Target, a nicotinamidase from Gracilibacillus boraciitolerans: MMKKTAVLVIDMINNFNFYEGDLLLHNTKEILSNVVKLKKYAKEHQFPIIYINDHYDTWDTNYKQIAQTCSSEKNEEVIAQGIPEKEDYFIMKPQMSGFFRTPLRSLLEHLEIEHLILTGIAGNICVLFTANDAHMRGYTIHVPPENCIASNTDRHNKEALKLMSEVFKADTEAI

Starting binder, a nanobody: QVQLVESGGGLVQPGRSLRLSCAASGYTFGIILMAWYRQAPGKQRELVASIFLFGTTEYADSVKGRFTISRDNGKNTVYLQMNSLKPEDTAVYYCNVQNDDYWGQGTQVTVSS

Numbering is sequential along each chain, with no antibody scheme. The site on the target spans two helical stretches, around Tyr63 to Gln68 and Glu76 to Gln81, plus loop residues Ser71 to Glu73 and Ile83. The binder meets it with all three CDR loops.

Every structure and binding outcome here comes from computation, not experiment. Each variant edits the binder and is compared with the working design, the best one so far.

## Variant 1: position 52

Binder Phe52, in CDR2, rests against target Glu76, Ala80 and Ile83. What does p.Phe52His do?

Prediction: Computed binding goes down, and no reliable pose emerges. A smaller, more polar ring probably suits the nonpolar Ala80 and Ile83 less well.

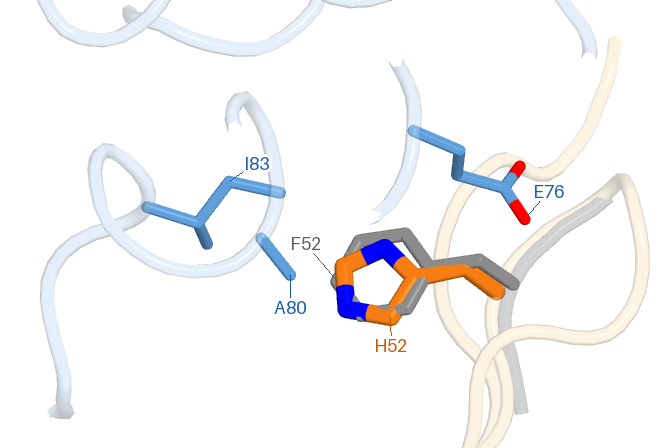
Edit p.Phe52His beside target Glu76, Ala80 and Ile83, with the old side chain gray, the new one orange and target residues blue. In every panel, a dashed line is a polar contact in that particular model; some don't hold up in repeat predictions, and the text doesn't count them.

## Variant 2: positions 52 and 54

Near Phe52, binder Phe54 covers target Ser71, Ser72, Glu73 and Glu76. How does p.Phe52Tyr with p.Phe54Gln fare?

Prediction: The pair underperforms badly in silico and cannot be placed with confidence. Losing the broad ring at 54 may be costly, but the edits are not separated here.

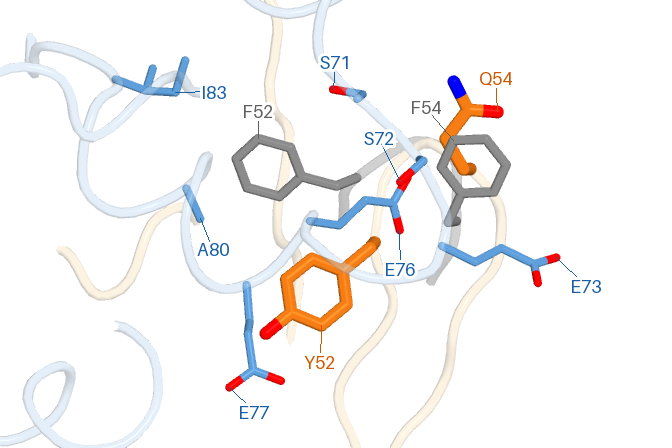
Edits p.Phe52Tyr and p.Phe54Gln with target Ser71 to Glu73, Glu76, Ala80 and Ile83.

## Variant 3: position 32

In CDR1, binder Ile32 leans on target Gln68. Does its isomer, p.Ile32Leu, make a difference?

Prediction: The modelled interface improves, and this becomes the working design. Leu32 touches target Ala67 as well as Gln68, while CDR3 trades hydrogen bonds to target Tyr63 and Pro84 for backbone bonds to target Lys64. Leucine branches farther from the backbone, which may fit this helix better.

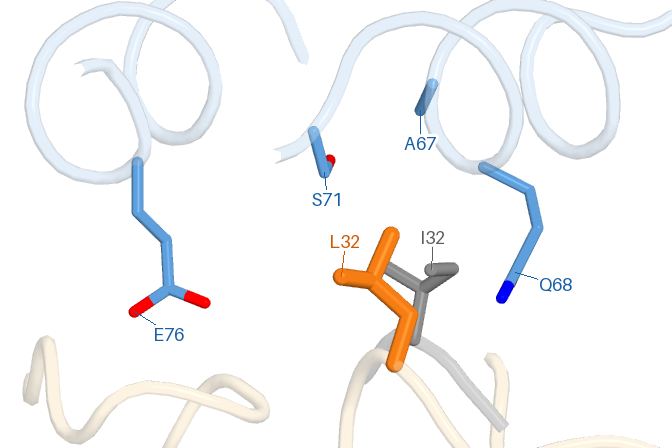
Edit p.Ile32Leu with target Ala67, Gln68 and Ser71.

## Variant 4: position 52

What if p.Phe52Trp enlarges the ring lying on target Glu76, Ala80 and Ile83?

Prediction: This variant is predicted to bind more weakly. Trp52 meets the same residues, so in this setting its bulk seems to buy nothing.

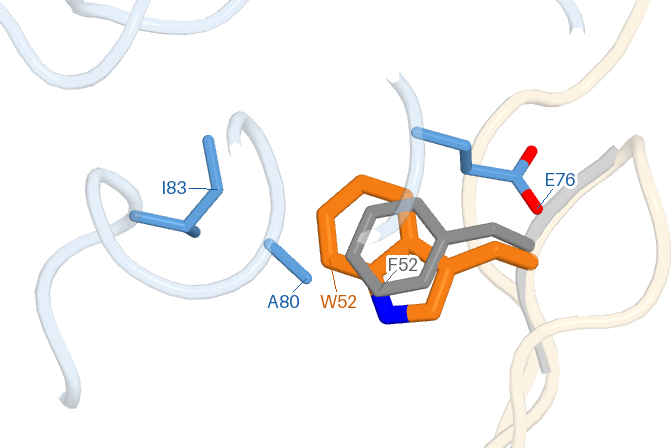
Edit p.Phe52Trp with target Glu76, Ala80 and Ile83.

## Variant 5: position 99

Binder Asn99, in CDR3, hydrogen-bonds to target Tyr63 and, through its backbone, to target Lys64. What follows from p.Asn99Phe?

Prediction: The edit is expected to hurt. Phe99 nestles against target Tyr63, Lys64 and Ile83, but both hydrogen bonds go. Here the packing apparently fails to repay that loss.

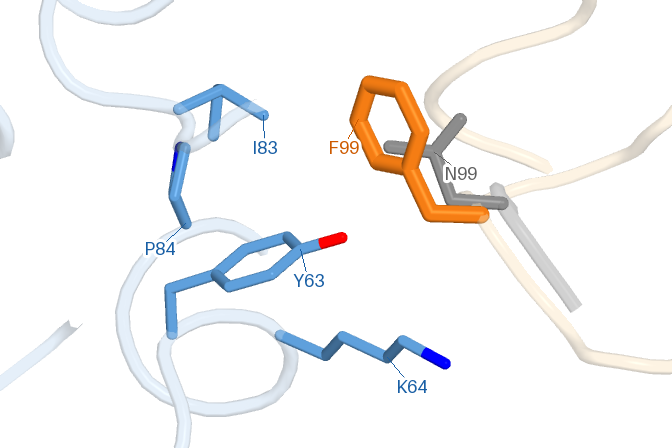
Edit p.Asn99Phe with target Tyr63, Lys64 and Ile83.

## Variant 6: positions 30 and 52

Binder Gly30, in CDR1, makes a backbone hydrogen bond to target Gln68, and Phe52 sits on target Glu76, Ala80 and Ile83. What comes of p.Gly30Lys plus p.Phe52Tyr?

Prediction: Computed binding goes down. Both positions keep their partners, so the contacts leave the drop unexplained.

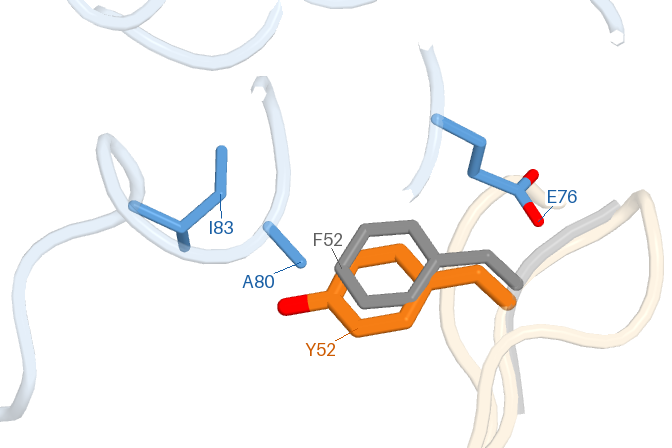
Edit p.Phe52Tyr with target Glu76, Ala80 and Ile83.

## Variant 7: positions 29 and 56

Binder Phe29, in CDR1, has no lasting target contact. Thr56, in CDR2, touches target Glu76 and Glu77, hydrogen-bonding to Glu76 by side chain and backbone. How do p.Phe29Lys and p.Thr56Phe perform?

Prediction: Together they outperform the working design in silico, and both carry forward. Phe56 gives up the side-chain bond, keeps the backbone one and extends to target Ala80, while Lys29 only grazes target Gln65. Binder Leu32 also gains a backbone bond to target Gln68. Wider coverage of the helix by Phe56 is a plausible cause, though neither edit is tested alone.

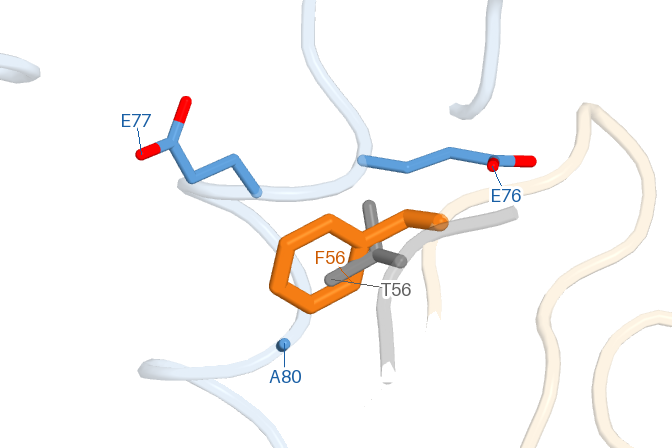
Edit p.Thr56Phe with target Glu76, Glu77 and Ala80.

## Variant 8: positions 30, 32 and 100

Binder Gly30 and Leu32 both contact target Gln68, and Leu32 also reaches Ala67. In CDR3, Asp100 forms a salt bridge with target Lys64. What about p.Gly30Phe, p.Leu32Gly and p.Asp100Glu?

Prediction: The modelled interface deteriorates sharply. Glu100 retains the bridge, but Phe30 swaps a hydrogen bond for packing on target Gln68, and Gly32 makes no stable contact. Stripping away the leucine probably contributes.

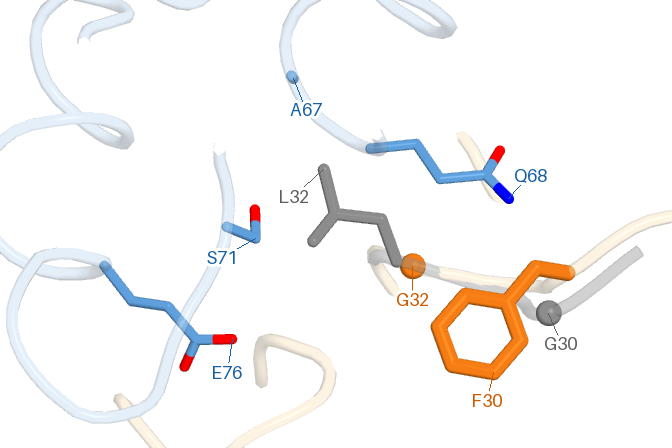
Edits p.Gly30Phe and p.Leu32Gly with target Ala67, Gln68 and Ser71.

## Variant 9: positions 53, 58 and 99

The backbone of binder Leu53, in CDR2, bonds to target Glu76. Nearby Glu58 brushes target Ala80 and Gln81, and Asn99 bonds to target Tyr63. What do p.Leu53Asn, p.Glu58Thr and p.Asn99Tyr bring?

Prediction: Computed binding goes down steeply. Asn53 keeps the backbone bond, Thr58 loses touch, and Tyr99 lies against target Tyr63 and Ile83. Binder Leu32 and Gln98 lose backbone bonds too, suggesting a wider shift that no single edit can be blamed for.

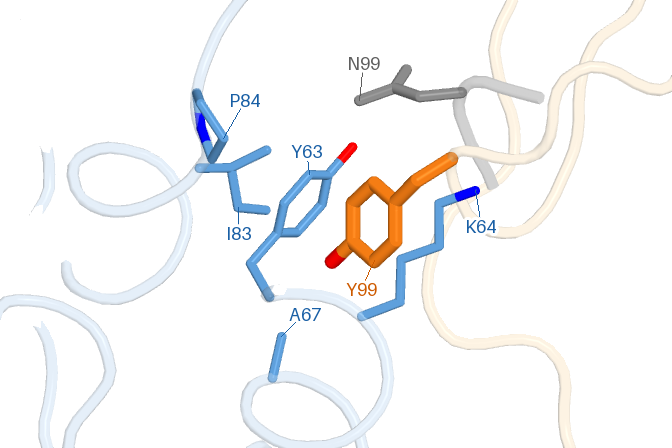
Edit p.Asn99Tyr with target Tyr63, Lys64 and Ile83.

## Variant 10: positions 53, 99 and 100

Binder Leu53, Asn99 and Asp100 engage target Glu76, Tyr63 and Lys64, respectively. What happens with p.Leu53Asn, p.Asn99Glu and p.Asp100Trp?

Prediction: The variant is predicted to bind far more weakly, with no dependable pose. Tryptophan cannot form the salt bridge, which may be part of the reason.

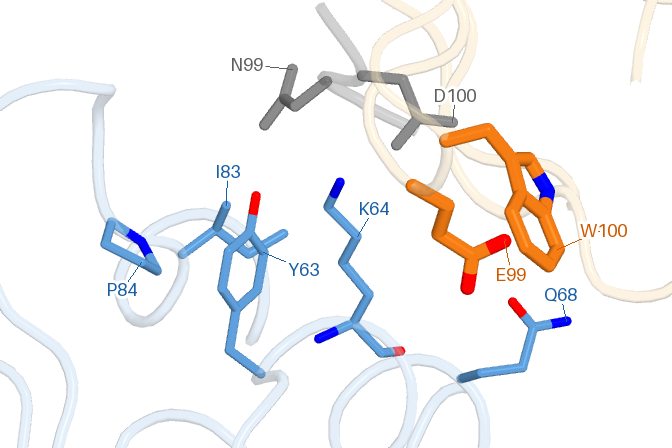
Edits p.Asn99Glu and p.Asp100Trp, overlaid on the working design's pose, with target Tyr63, Lys64 and Ile83.

## Variant 11: positions 32 and 100

Binder Leu32 contacts target Ala67 and Gln68, while Asp100 pairs with target Lys64. Where do p.Leu32Ile and p.Asp100Thr lead?

Prediction: The combination underperforms in silico. Ile32 still touches both residues but lacks the backbone bond to target Gln68, and neutral Thr100 holds no steady contact. Both losses may matter.

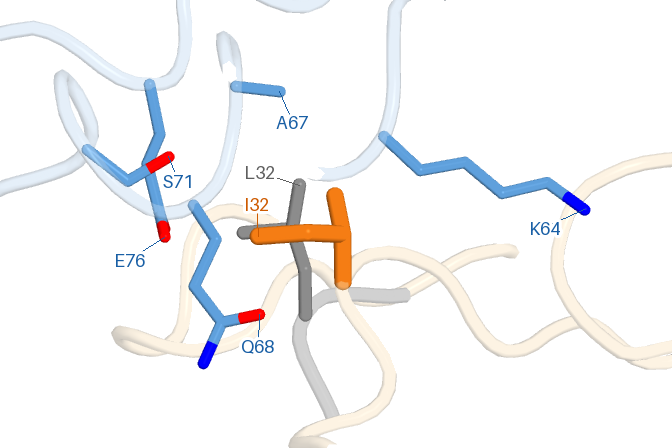
Edit p.Leu32Ile with target Ala67, Gln68 and Ser71.

## Variant 12: position 54

Binder Phe54 spans target Ser71 to Glu73 and Glu76. What is the effect of p.Phe54Asn?

Prediction: This edit alone is expected to hurt severely, and the pose becomes uncertain. As with glutamine earlier, an amide seems a poor substitute for a flat ring, even against polar residues.

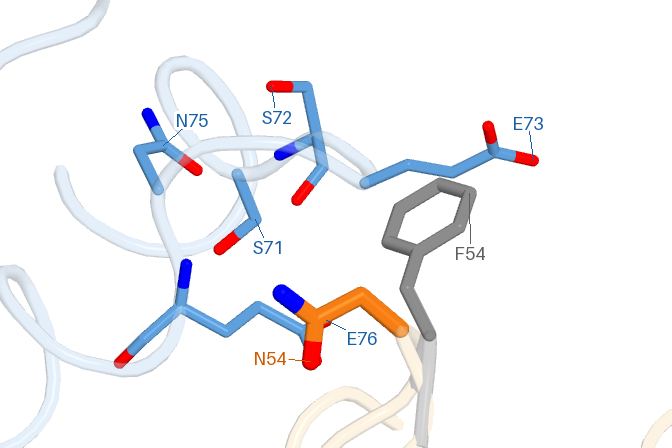
Edit p.Phe54Asn, overlaid on the working design's pose, with target Ser71 to Glu73 and Glu76.

## Variant 13: positions 56 and 100

Binder Phe56 lies across target Glu76, Glu77 and Ala80, and Asp100 bridges to target Lys64. How do p.Phe56Asn and p.Asp100Glu compare?

Prediction: The modelled interface deteriorates greatly. Asn56 falls short of target Ala80, and binder Leu32 loses its backbone bond, while Glu100 keeps the bridge. Reduced packing is a likely factor, although glutamate's extra length could also matter.

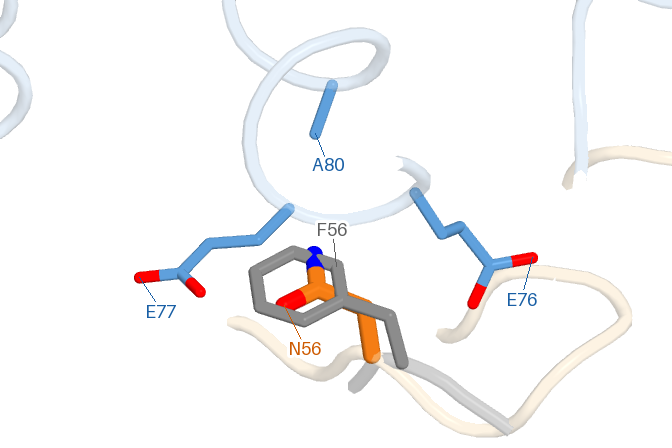
Edit p.Phe56Asn with target Glu76, Glu77 and Ala80.

## Variant 14: positions 31, 54 and 99

Binder Ile31, in CDR1, skims target Gln68, Phe54 covers target Ser71 to Glu73 and Glu76, and Asn99 bonds to target Tyr63. What results from p.Ile31Leu, p.Phe54Tyr and p.Asn99Tyr?

Prediction: Computed binding goes down. Tyr54 preserves the old contacts, but Leu31 drifts out of touch and Tyr99 only brushes target Tyr63 and Lys64. Binder Asp100 loses its salt bridge and Leu32 its backbone bond, so the trouble probably lies outside CDR2.

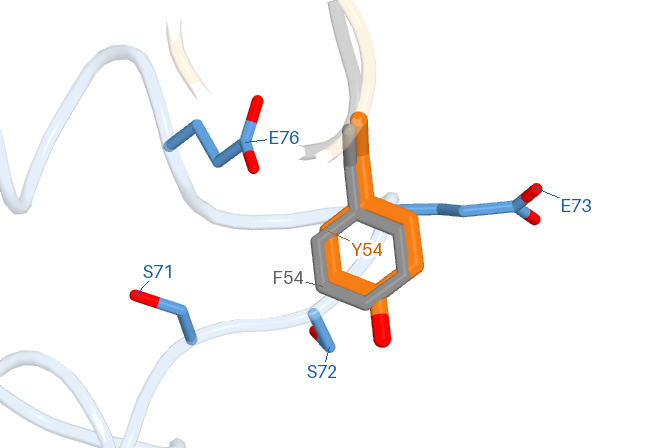
Edit p.Phe54Tyr with target Ser71 to Glu73 and Glu76.

## Variant 15: positions 52, 54 and 99

Binder Phe52 rests on target Glu76, Ala80 and Ile83, Phe54 on target Ser71 to Glu73 and Glu76, and Asn99 bonds to target Tyr63. How do p.Phe52Trp, p.Phe54Tyr and p.Asn99Phe behave together?

Prediction: The variant is predicted to bind more tightly, and all three edits are kept. Trp52 now also reaches target Ile79, Tyr54 cedes target Ser71 to binder Leu32, and Phe99 sits against target Tyr63, Lys64 and Ile83. Binder Gln98 bonds to target Gln68 and Asp101 bridges to target Lys64, although Leu32 and Gln98 lose backbone bonds. Since Trp52 and Phe99 each underperform singly in an earlier background, the computed gain probably depends on the combination or on Lys29 and Phe56.

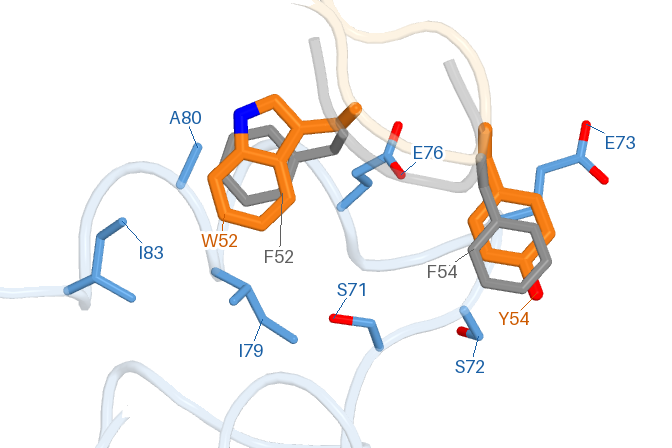
Edits p.Phe52Trp and p.Phe54Tyr with target Ser71 to Glu73, Glu76, Ile79, Ala80 and Ile83.

## What this target wants

Variant 15 is the best overall, carrying p.Phe29Lys, p.Ile32Leu, p.Phe52Trp, p.Phe54Tyr, p.Thr56Phe and p.Asn99Phe. It far outperforms the start in silico, with moderate confidence in its modelled interface.

Final binder: QVQLVESGGGLVQPGRSLRLSCAASGYTKGILLMAWYRQAPGKQRELVASIWLYGFTEYADSVKGRFTISRDNGKNTVYLQMNSLKPEDTAVYYCNVQFDDYWGQGTQVTVSS

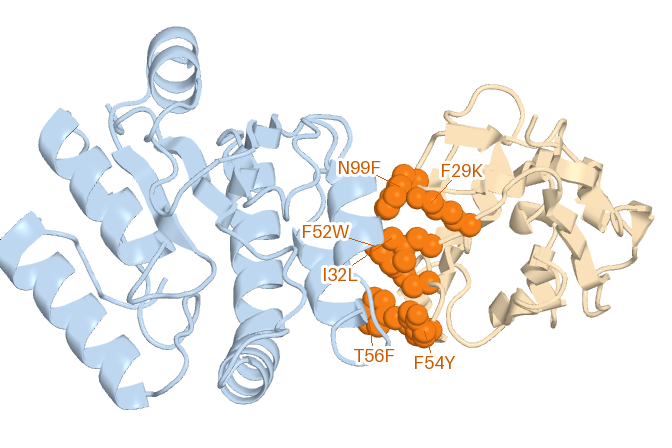
The whole final complex, with the target pale blue, the binder pale orange and side chains that differ from the start as orange spheres.

The predictions favor a CDR2 whose backbone, from 53 to 56, hydrogen-bonds to target Glu76, surrounded by aromatic side chains. Binder position 52 covers target Ala80 and Ile83, position 54 the loop around target Ser72, and position 56 target Glu77 and Ala80.

At the other helix, they favor binder Leu32 against target Ala67 and Gln68, with Gly30 retained and aspartates at 100 and 101 facing target Lys64. Trp52 and Phe99 are favored only together with the other final edits.

They argue against histidine at binder position 52 and amides at 54. Less certainly, because these edits come in groups, they disfavor asparagine at 53 or 56, glycine at 32, tyrosine at 99 and replacing Asp100.